# Minibinder variants against an AIM24 family protein

The target is an AIM24 family protein from Actinomycetes, possibly a single domain of it.

Target sequence: MRFLVRADRDMTVVFEPTAEEVSLKPGETLTVEWFAEKTDGMVSLEEGDLVVSAPSGGYSRVWGSDGAEIYVGPDSGDDAR

Starting binder sequence: SNFKLIGKRAKKKSDNTVKVKLFILLDDGLIVKVEADVTKKGDELDIKLKIYVGNYPKYEETPVSDDLIDFIKEKVTSIANAKLQ

Predicted structure:
């Protein structure tokens, strides 16, 4: 499953369960892909942060608008920043 | 000894308060989510814990072993002291 996150203001995106953060400026996007057999992933708001929770037993991989992978946990690609 | 800290986050709320969140992987594949409210009172820390266990992202508050509680308290204390220094 793949989806975009787009910021209309300064915001923080938190990836669970790894607790890694990505800061976005207005107009920036993330491409998020869930690698999972289950479909129980979740997106929520916690204290003004957008929280992206990978499905049970799965993980997230994340790319910026420039196509570079962003580190959000140990399952991120080796070249992730 | 069979607990793996896979995520940690700390957010300072005031000069003497911090929120700590932990994610811990257990040997059976379950995830422990810890939410800690920490207040520094002189040389001591007052720690209020909520501990949830489950197949992430769904959790239930569940009794956990004393060894896991000790691990959690050690990590929360270390993280909170670093954030409040």

Binding was never measured, and every structure and effect described here comes from a structure prediction model.

## The binder's first two strands

Trial 1, K13L+K21E, is disfavored by the calculation relative to the starting design. Binder Lys13 in strand 1 becomes hydrophobic, and Lys21 in strand 2 reverses its charge. Neither design is placed reliably on the target, so contacts cannot explain the difference.

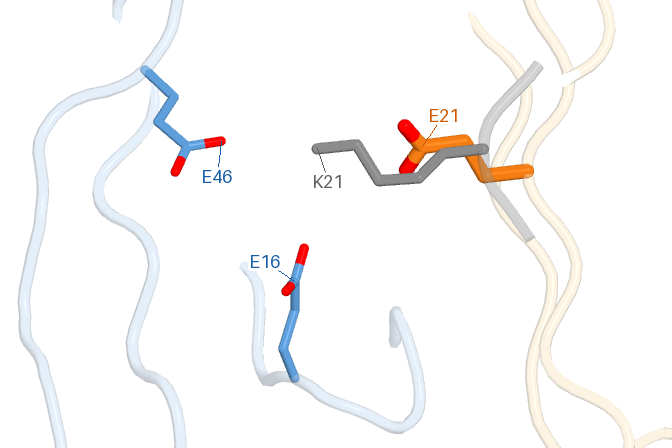
K21E is shown near target Glu16 and Glu46, with the old side chain gray, the new one orange and target residues blue. Only one of the repeated predictions is pictured each time, with dashes for its possible hydrogen bonds; the text goes by what most predictions agree on, which may be fewer bonds.

In trial 2, R9S+K13N leaves predicted affinity about the same. Two long, positive side chains in strand 1 give way to short, neutral ones. The binder's placement remains uncertain, and the starting design stays the running best.

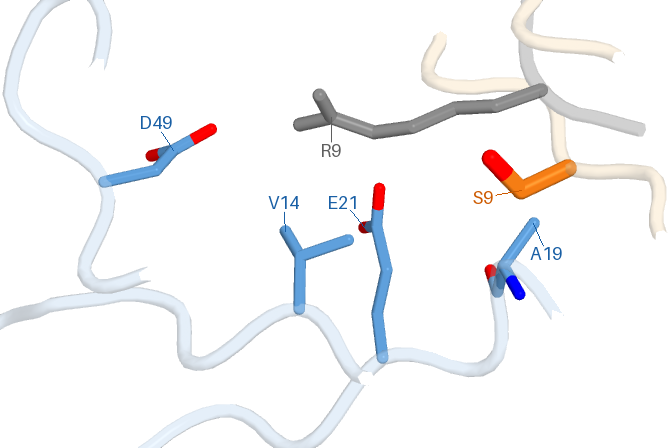
R9S is shown with target Val14, Ala19, Glu21 and Asp49.

Trial 3, F23I+Y56F, is inferior by the score. It exchanges an aromatic ring in strand 2 for a branched side chain and removes the hydroxyl from binder Tyr56 in a loop. Again there is no dependable model of the complex to show why.

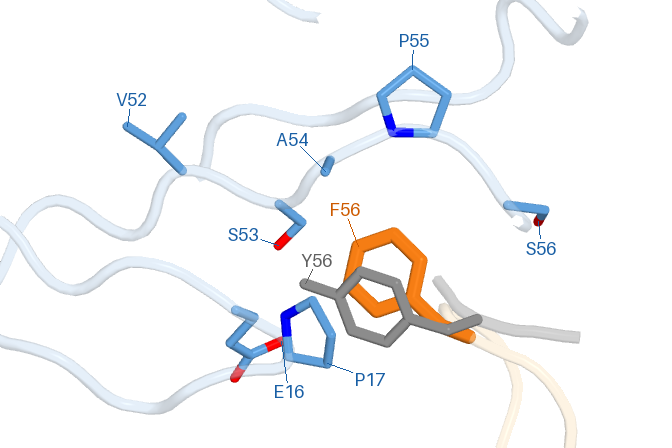
Y56F is shown with target Glu16, Pro17 and Val52 through Ser56.

With K8R+K19R in trial 4, the score is essentially unchanged. Both changes preserve positive charge. Some contacts can now be assigned: binder Arg8 in strand 1 grazes target Ala19, and binder Arg19 in strand 2 forms a salt bridge with target Glu47. They bring no clear advantage, and the pair is not kept.

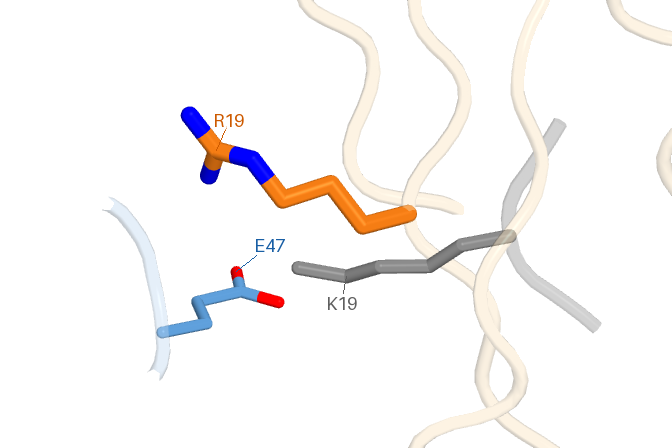
K19R is shown with target Glu47.

Trial 5 introduces K13F+K21W, and the modelled interface improves greatly. Where the two lysines had no reliable placement, binder Trp21 now lies against target Glu47, and binder Phe13 brushes the same loop residue. A broad indole ring can cover the aliphatic part of a glutamate, which may help seat the binder. Trp21 makes the fuller contact, but neither change is tested alone. Both are carried forward in the new running best.

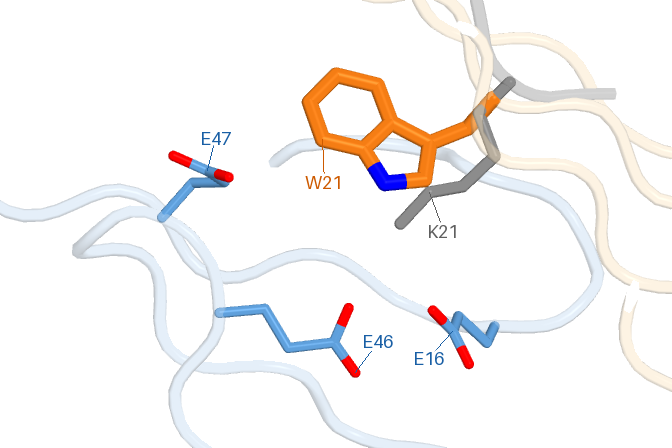
K21W is shown with target Glu16, Glu46 and Glu47.

## Contacts with target Glu47 and the Glu16 to Ala19 segment

Predicted affinity is lower in trial 6, F13Y+K19Y+Y56L+Y59G. Binder Tyr13 turns a glancing contact with target Glu47 into a hydrogen bond, but Tyr19 loses the packing and salt bridge that Lys19 made there. In the binder loop, Leu56 trades the tyrosine's contact with target Asp40 for a backbone hydrogen bond to target Ser56, while position 59 stays clear of the target. Binder Arg9 also moves its packing from target Glu21 to Ala19. The lost charge pair is a plausible cost, although the changes cannot be separated.

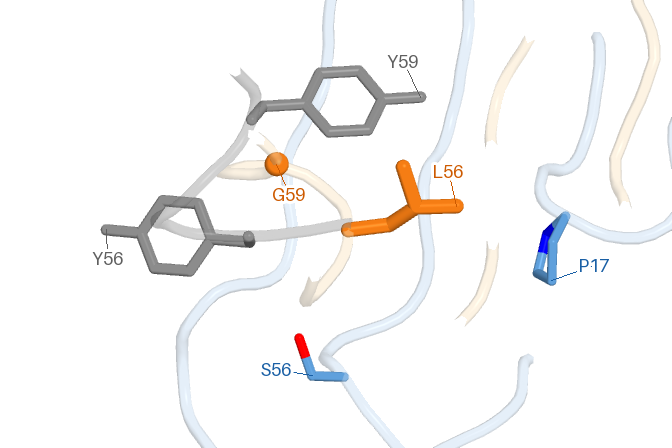
Y56L and Y59G are shown with target Pro17 and Ser56, with the old binder laid onto the new pose.

Trial 7, F23R+K48D, is strongly disfavored by the calculation. Binder Phe23 rests on target Glu16, Pro17 and Ala19. Arg23 forms a salt bridge with Glu16, hydrogen bonds to the Pro17 backbone and lies along Pro17 to Ala19, but the binder settles differently. Its Ile6 and Ile31 leave target Pro17, Ile6 moves to target Thr18, Tyr71 and Pro74, and its Lys19 stops packing against target Glu47. Position 48 in strand 4 has no lasting contact in either design. The new polar bonds apparently do not make up for the disrupted hydrophobic cluster around Pro17.

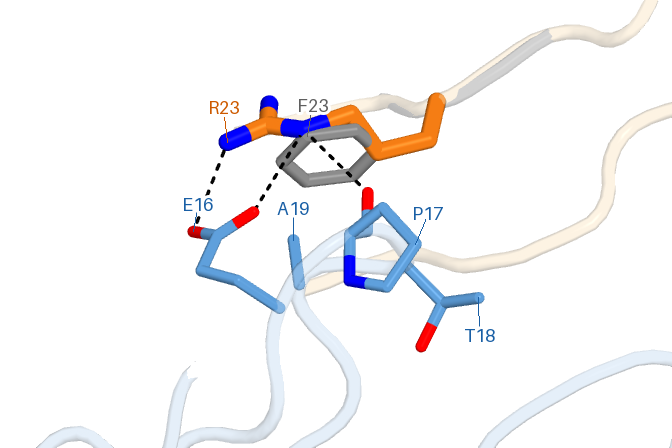
F23R is shown with target Glu16, Pro17, Thr18 and Ala19, with the old binder laid onto the new pose.

In trial 8, G7A+R9I+F23S+Y59F makes the modelled interface deteriorate sharply, and the binder can no longer be positioned with confidence. In the running best, binder Arg9 lies against target Val14 and Glu21 and forms salt bridges with Glu21 and Asp49. Isoleucine cannot supply that charge, and serine cannot replace the ring of Phe23. Binder Gly7 only skims target Pro17 to Ala19, and Tyr59 is uninvolved, so the changes at 9 and 23 are the likelier causes.

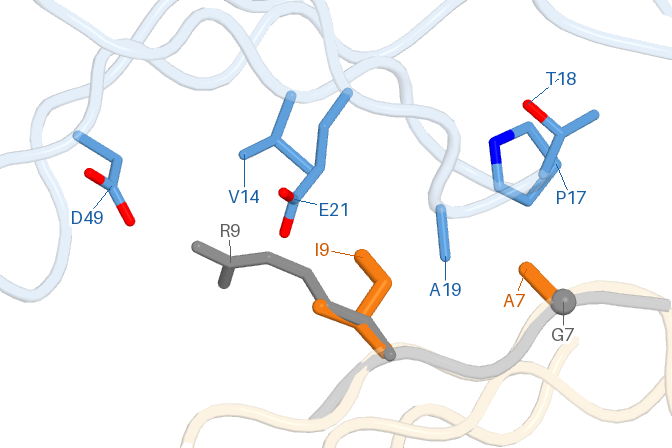
R9I and G7A are shown with target Val14, Pro17 to Ala19, Glu21 and Asp49, with the variant laid onto the earlier design's pose.

## Strand 3 and target Glu46

Trial 9, E35K+E44D+Y59K+L68V, is superior by the score. Binder Glu35 in strand 3 puts a negative charge near target Glu46, whereas Lys35 makes light contact with it and presumably relieves the repulsion. Positions 44 in strand 4, 59 in the loop and 68 in the helix make no persistent contact before or after. The loop nevertheless engages more closely: binder Tyr56 gains hydrogen bonds to target Glu16 and Ser53, and binder Pro57 gains packing against target Pro55. No single change can be credited, and all four enter the running best.

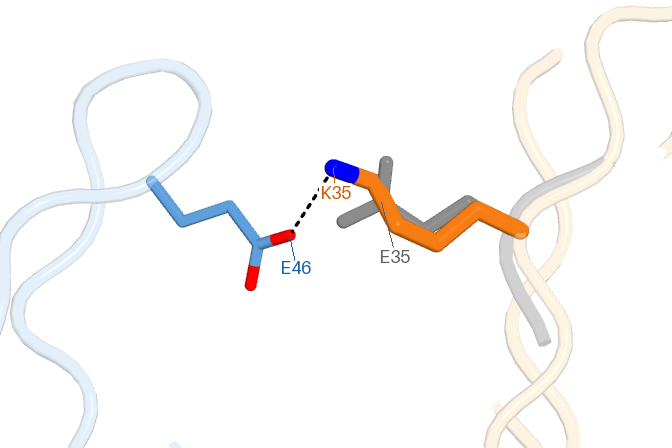
E35K is shown with target Glu46.

Predicted affinity is much lower for K8R+K33R in trial 10. Binder position 8 grazes target Thr18 and Ala19 with either side chain. In strand 3, binder Lys33 bridges target Glu16 and Glu46, but Arg33 pairs only with Glu16. Binder Arg9 also loses its packing against target Glu21, as does binder Tyr56 against target Glu16 and Pro17. The bulkier guanidinium group may fit poorly between the two carboxylates.

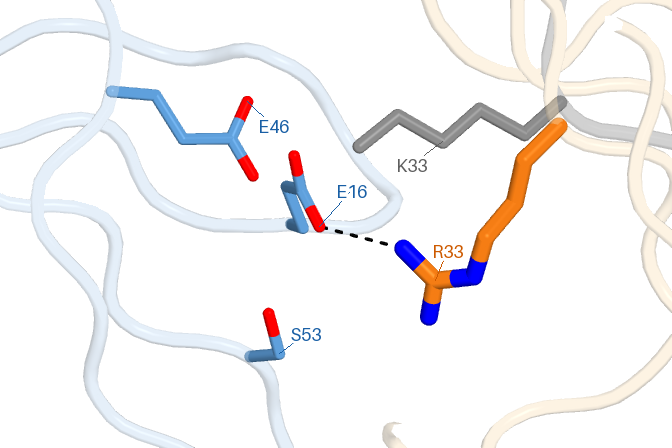
K33R is shown with target Glu16, Glu46 and Ser53.

Trial 11, K33R+L49M, is also far inferior by the score. Binder position 49 in strand 4 stays away from the target, and Arg33 again lacks the salt bridge to target Glu46. Binder Tyr56 picks up target Met42 but gives up its hydrogen bond to Glu16 and its contact with Pro17, while binder Arg9 no longer packs against target Glu21. Similar losses with a different accompanying change point toward K33R.

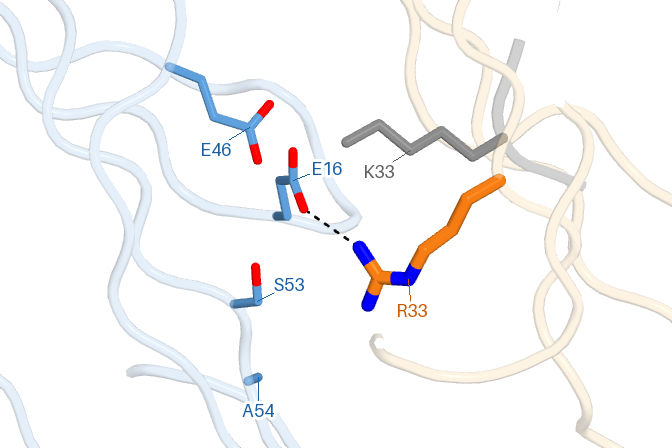
K33R is shown with target Glu16, Glu46, Ser53 and Ala54.

## The binder loop and the strand contacts

For F13Q+K19R+Y56H+P57Y in trial 12, the modelled interface deteriorates markedly. Binder Gln13 and Arg19 preserve the earlier contacts with target Glu47, so the main differences lie in the loop. Binder Tyr56 lies against target Glu16, Pro17 and Ser53 and hydrogen bonds to Glu16 and Ser53. His56 instead contacts target Asp40 and bonds to its backbone. Binder Pro57 rests on target Asp40, Pro55 and Ser56, whereas Tyr57 only skirts the site that Tyr56 vacates. The binder is repositioned, with its Phe3 and Phe71 reaching target Arg81. The tyrosine's reach and the proline's rigidity may both help hold the loop in place.

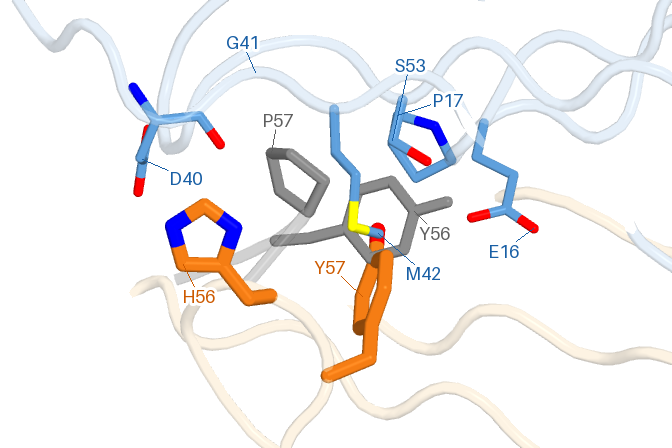
Y56H and P57Y are shown with target Glu16, Pro17, Asp40 to Met42 and Ser53, with the old binder laid onto the new pose.

The calculation heavily disfavors trial 13, R9G+F13R+K33V+P57H, and yields no trustworthy placement. Binder Gly9 and Val33 cannot form the salt bridges that Arg9 makes with target Glu21 and Asp49, or that Lys33 makes with Glu16 and Glu46. The variant also replaces the proline lying against target Asp40, Pro55 and Ser56, and the ring that brushes Glu47. With so much of the interface altered, the cause cannot be narrowed down.

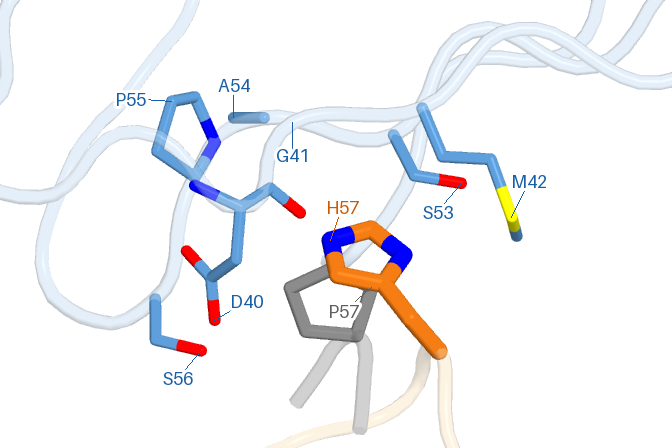
P57H is shown with target Asp40 to Met42 and Ser53 to Ser56.

In trial 14, K33R+P63E gives much lower predicted affinity. Binder loop position 63 does not engage the target in either form. Arg33 once more keeps target Glu16 and loses Glu46. Binder Tyr56 loses both its hydrogen bond and its packing with target Glu16, and binder Arg9 its packing with target Glu21. Although K33R is never tested alone, the recurring pattern suggests that this site needs lysine's shape as well as its charge.

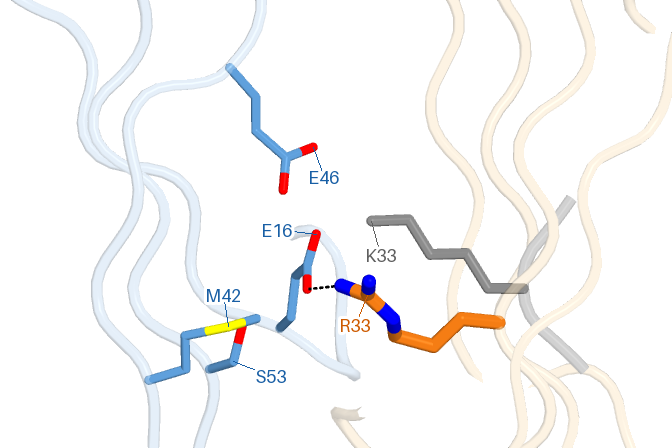
K33R is shown with target Glu16, Met42, Glu46 and Ser53.

Trial 15, K8H+K11R+F13Y+F23G, falls far below the running best by the score. Binder His8 gains a backbone hydrogen bond with target Thr18, and Tyr13 a hydrogen bond to target Glu47. Arg11 in strand 1 keeps the salt bridge to target Asp49 but loses Lys11's bond to the Glu47 backbone. Gly23 retains only slight contact with target Pro17 to Ala19. The binder shifts, its Ile6 moving from target Pro17 to Thr18 and Pro74, its Lys19 losing packing with Glu47, and its Lys33 parting from Glu46. The resemblance to trial 7 suggests that the Phe23 ring helps set the binder's position.

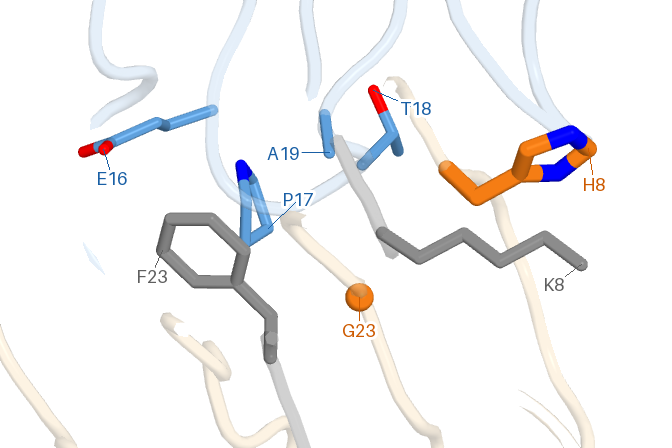
F23G and K8H are shown with target Glu16, Pro17, Thr18 and Ala19.

With R9I+F13H+F23M+K35R in trial 16, the modelled interface deteriorates severely, and the binder's position becomes uncertain. Binder Phe13 and Lys35 had only marginal contacts, with target Glu47 and Glu46 respectively. The larger costs are probably the loss of Arg9's charge beside target Glu21 and Asp49 and the exchange of the Phe23 ring for a flexible methionine. As in trial 8, these two effects cannot be separated.

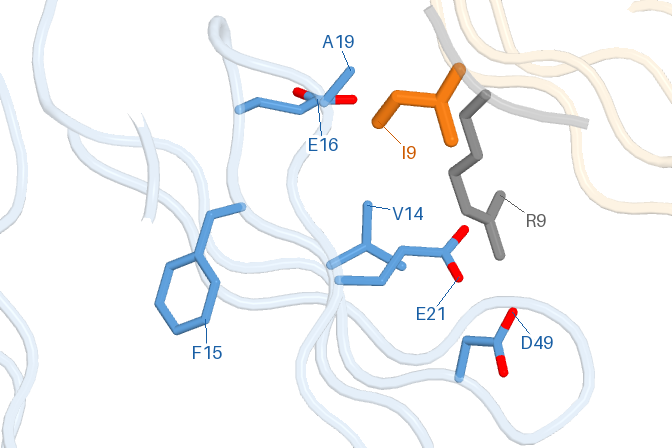
R9I is shown with target Val14 to Glu16, Ala19, Glu21 and Asp49.

## The final interface

The best design overall comes from trial 9 and carries K13F+K21W+E35K+E44D+Y59K+L68V. It is far superior to the start by the score, and its interface is predicted with confidence.

Final binder sequence: SNFKLIGKRAKKFSDNTVKVWLFILLDDGLIVKVKADVTKKGDDLDIKLKIYVGNYPKKEETPVSDDVIDFIKEKVTSIANAKLQ

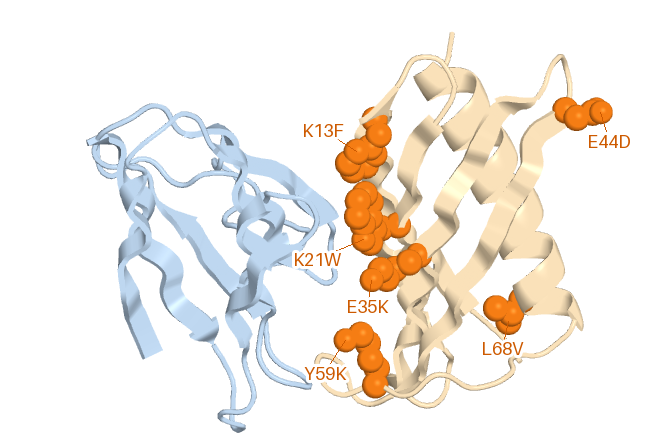
The whole final complex is shown with the target pale blue, the binder pale orange and side chains that differ from the start as orange spheres.

The predictions favor a binder that meets this acidic surface with well-placed positive side chains. Binder Arg9 pairs with target Glu21 and Asp49, Lys11 with Asp49, Lys19 with Glu47, and Lys33 with both Glu16 and Glu46. Binder position 35, near target Glu46, appears better suited to lysine than to glutamate.

They also favor rings and hydrophobic groups among these charges. Binder Phe23, Ile6 and Ile31 gather around target Pro17, and binder Trp21 covers target Glu47 while hydrogen bonding to Glu46. In the loop, binder Tyr56 bonds to target Glu16 and Ser53, and binder Pro57 rests against target Asp40, Pro55 and Ser56.

Since every variant combines changes, the cautions are inferences. The predictions argue against arginine at binder position 33, removing the positive charge at 9 or 19, and replacing Phe23 or the Tyr56 and Pro57 pair. They also give no support to adding a hydrogen bond or salt bridge at the expense of the packing around target Pro17.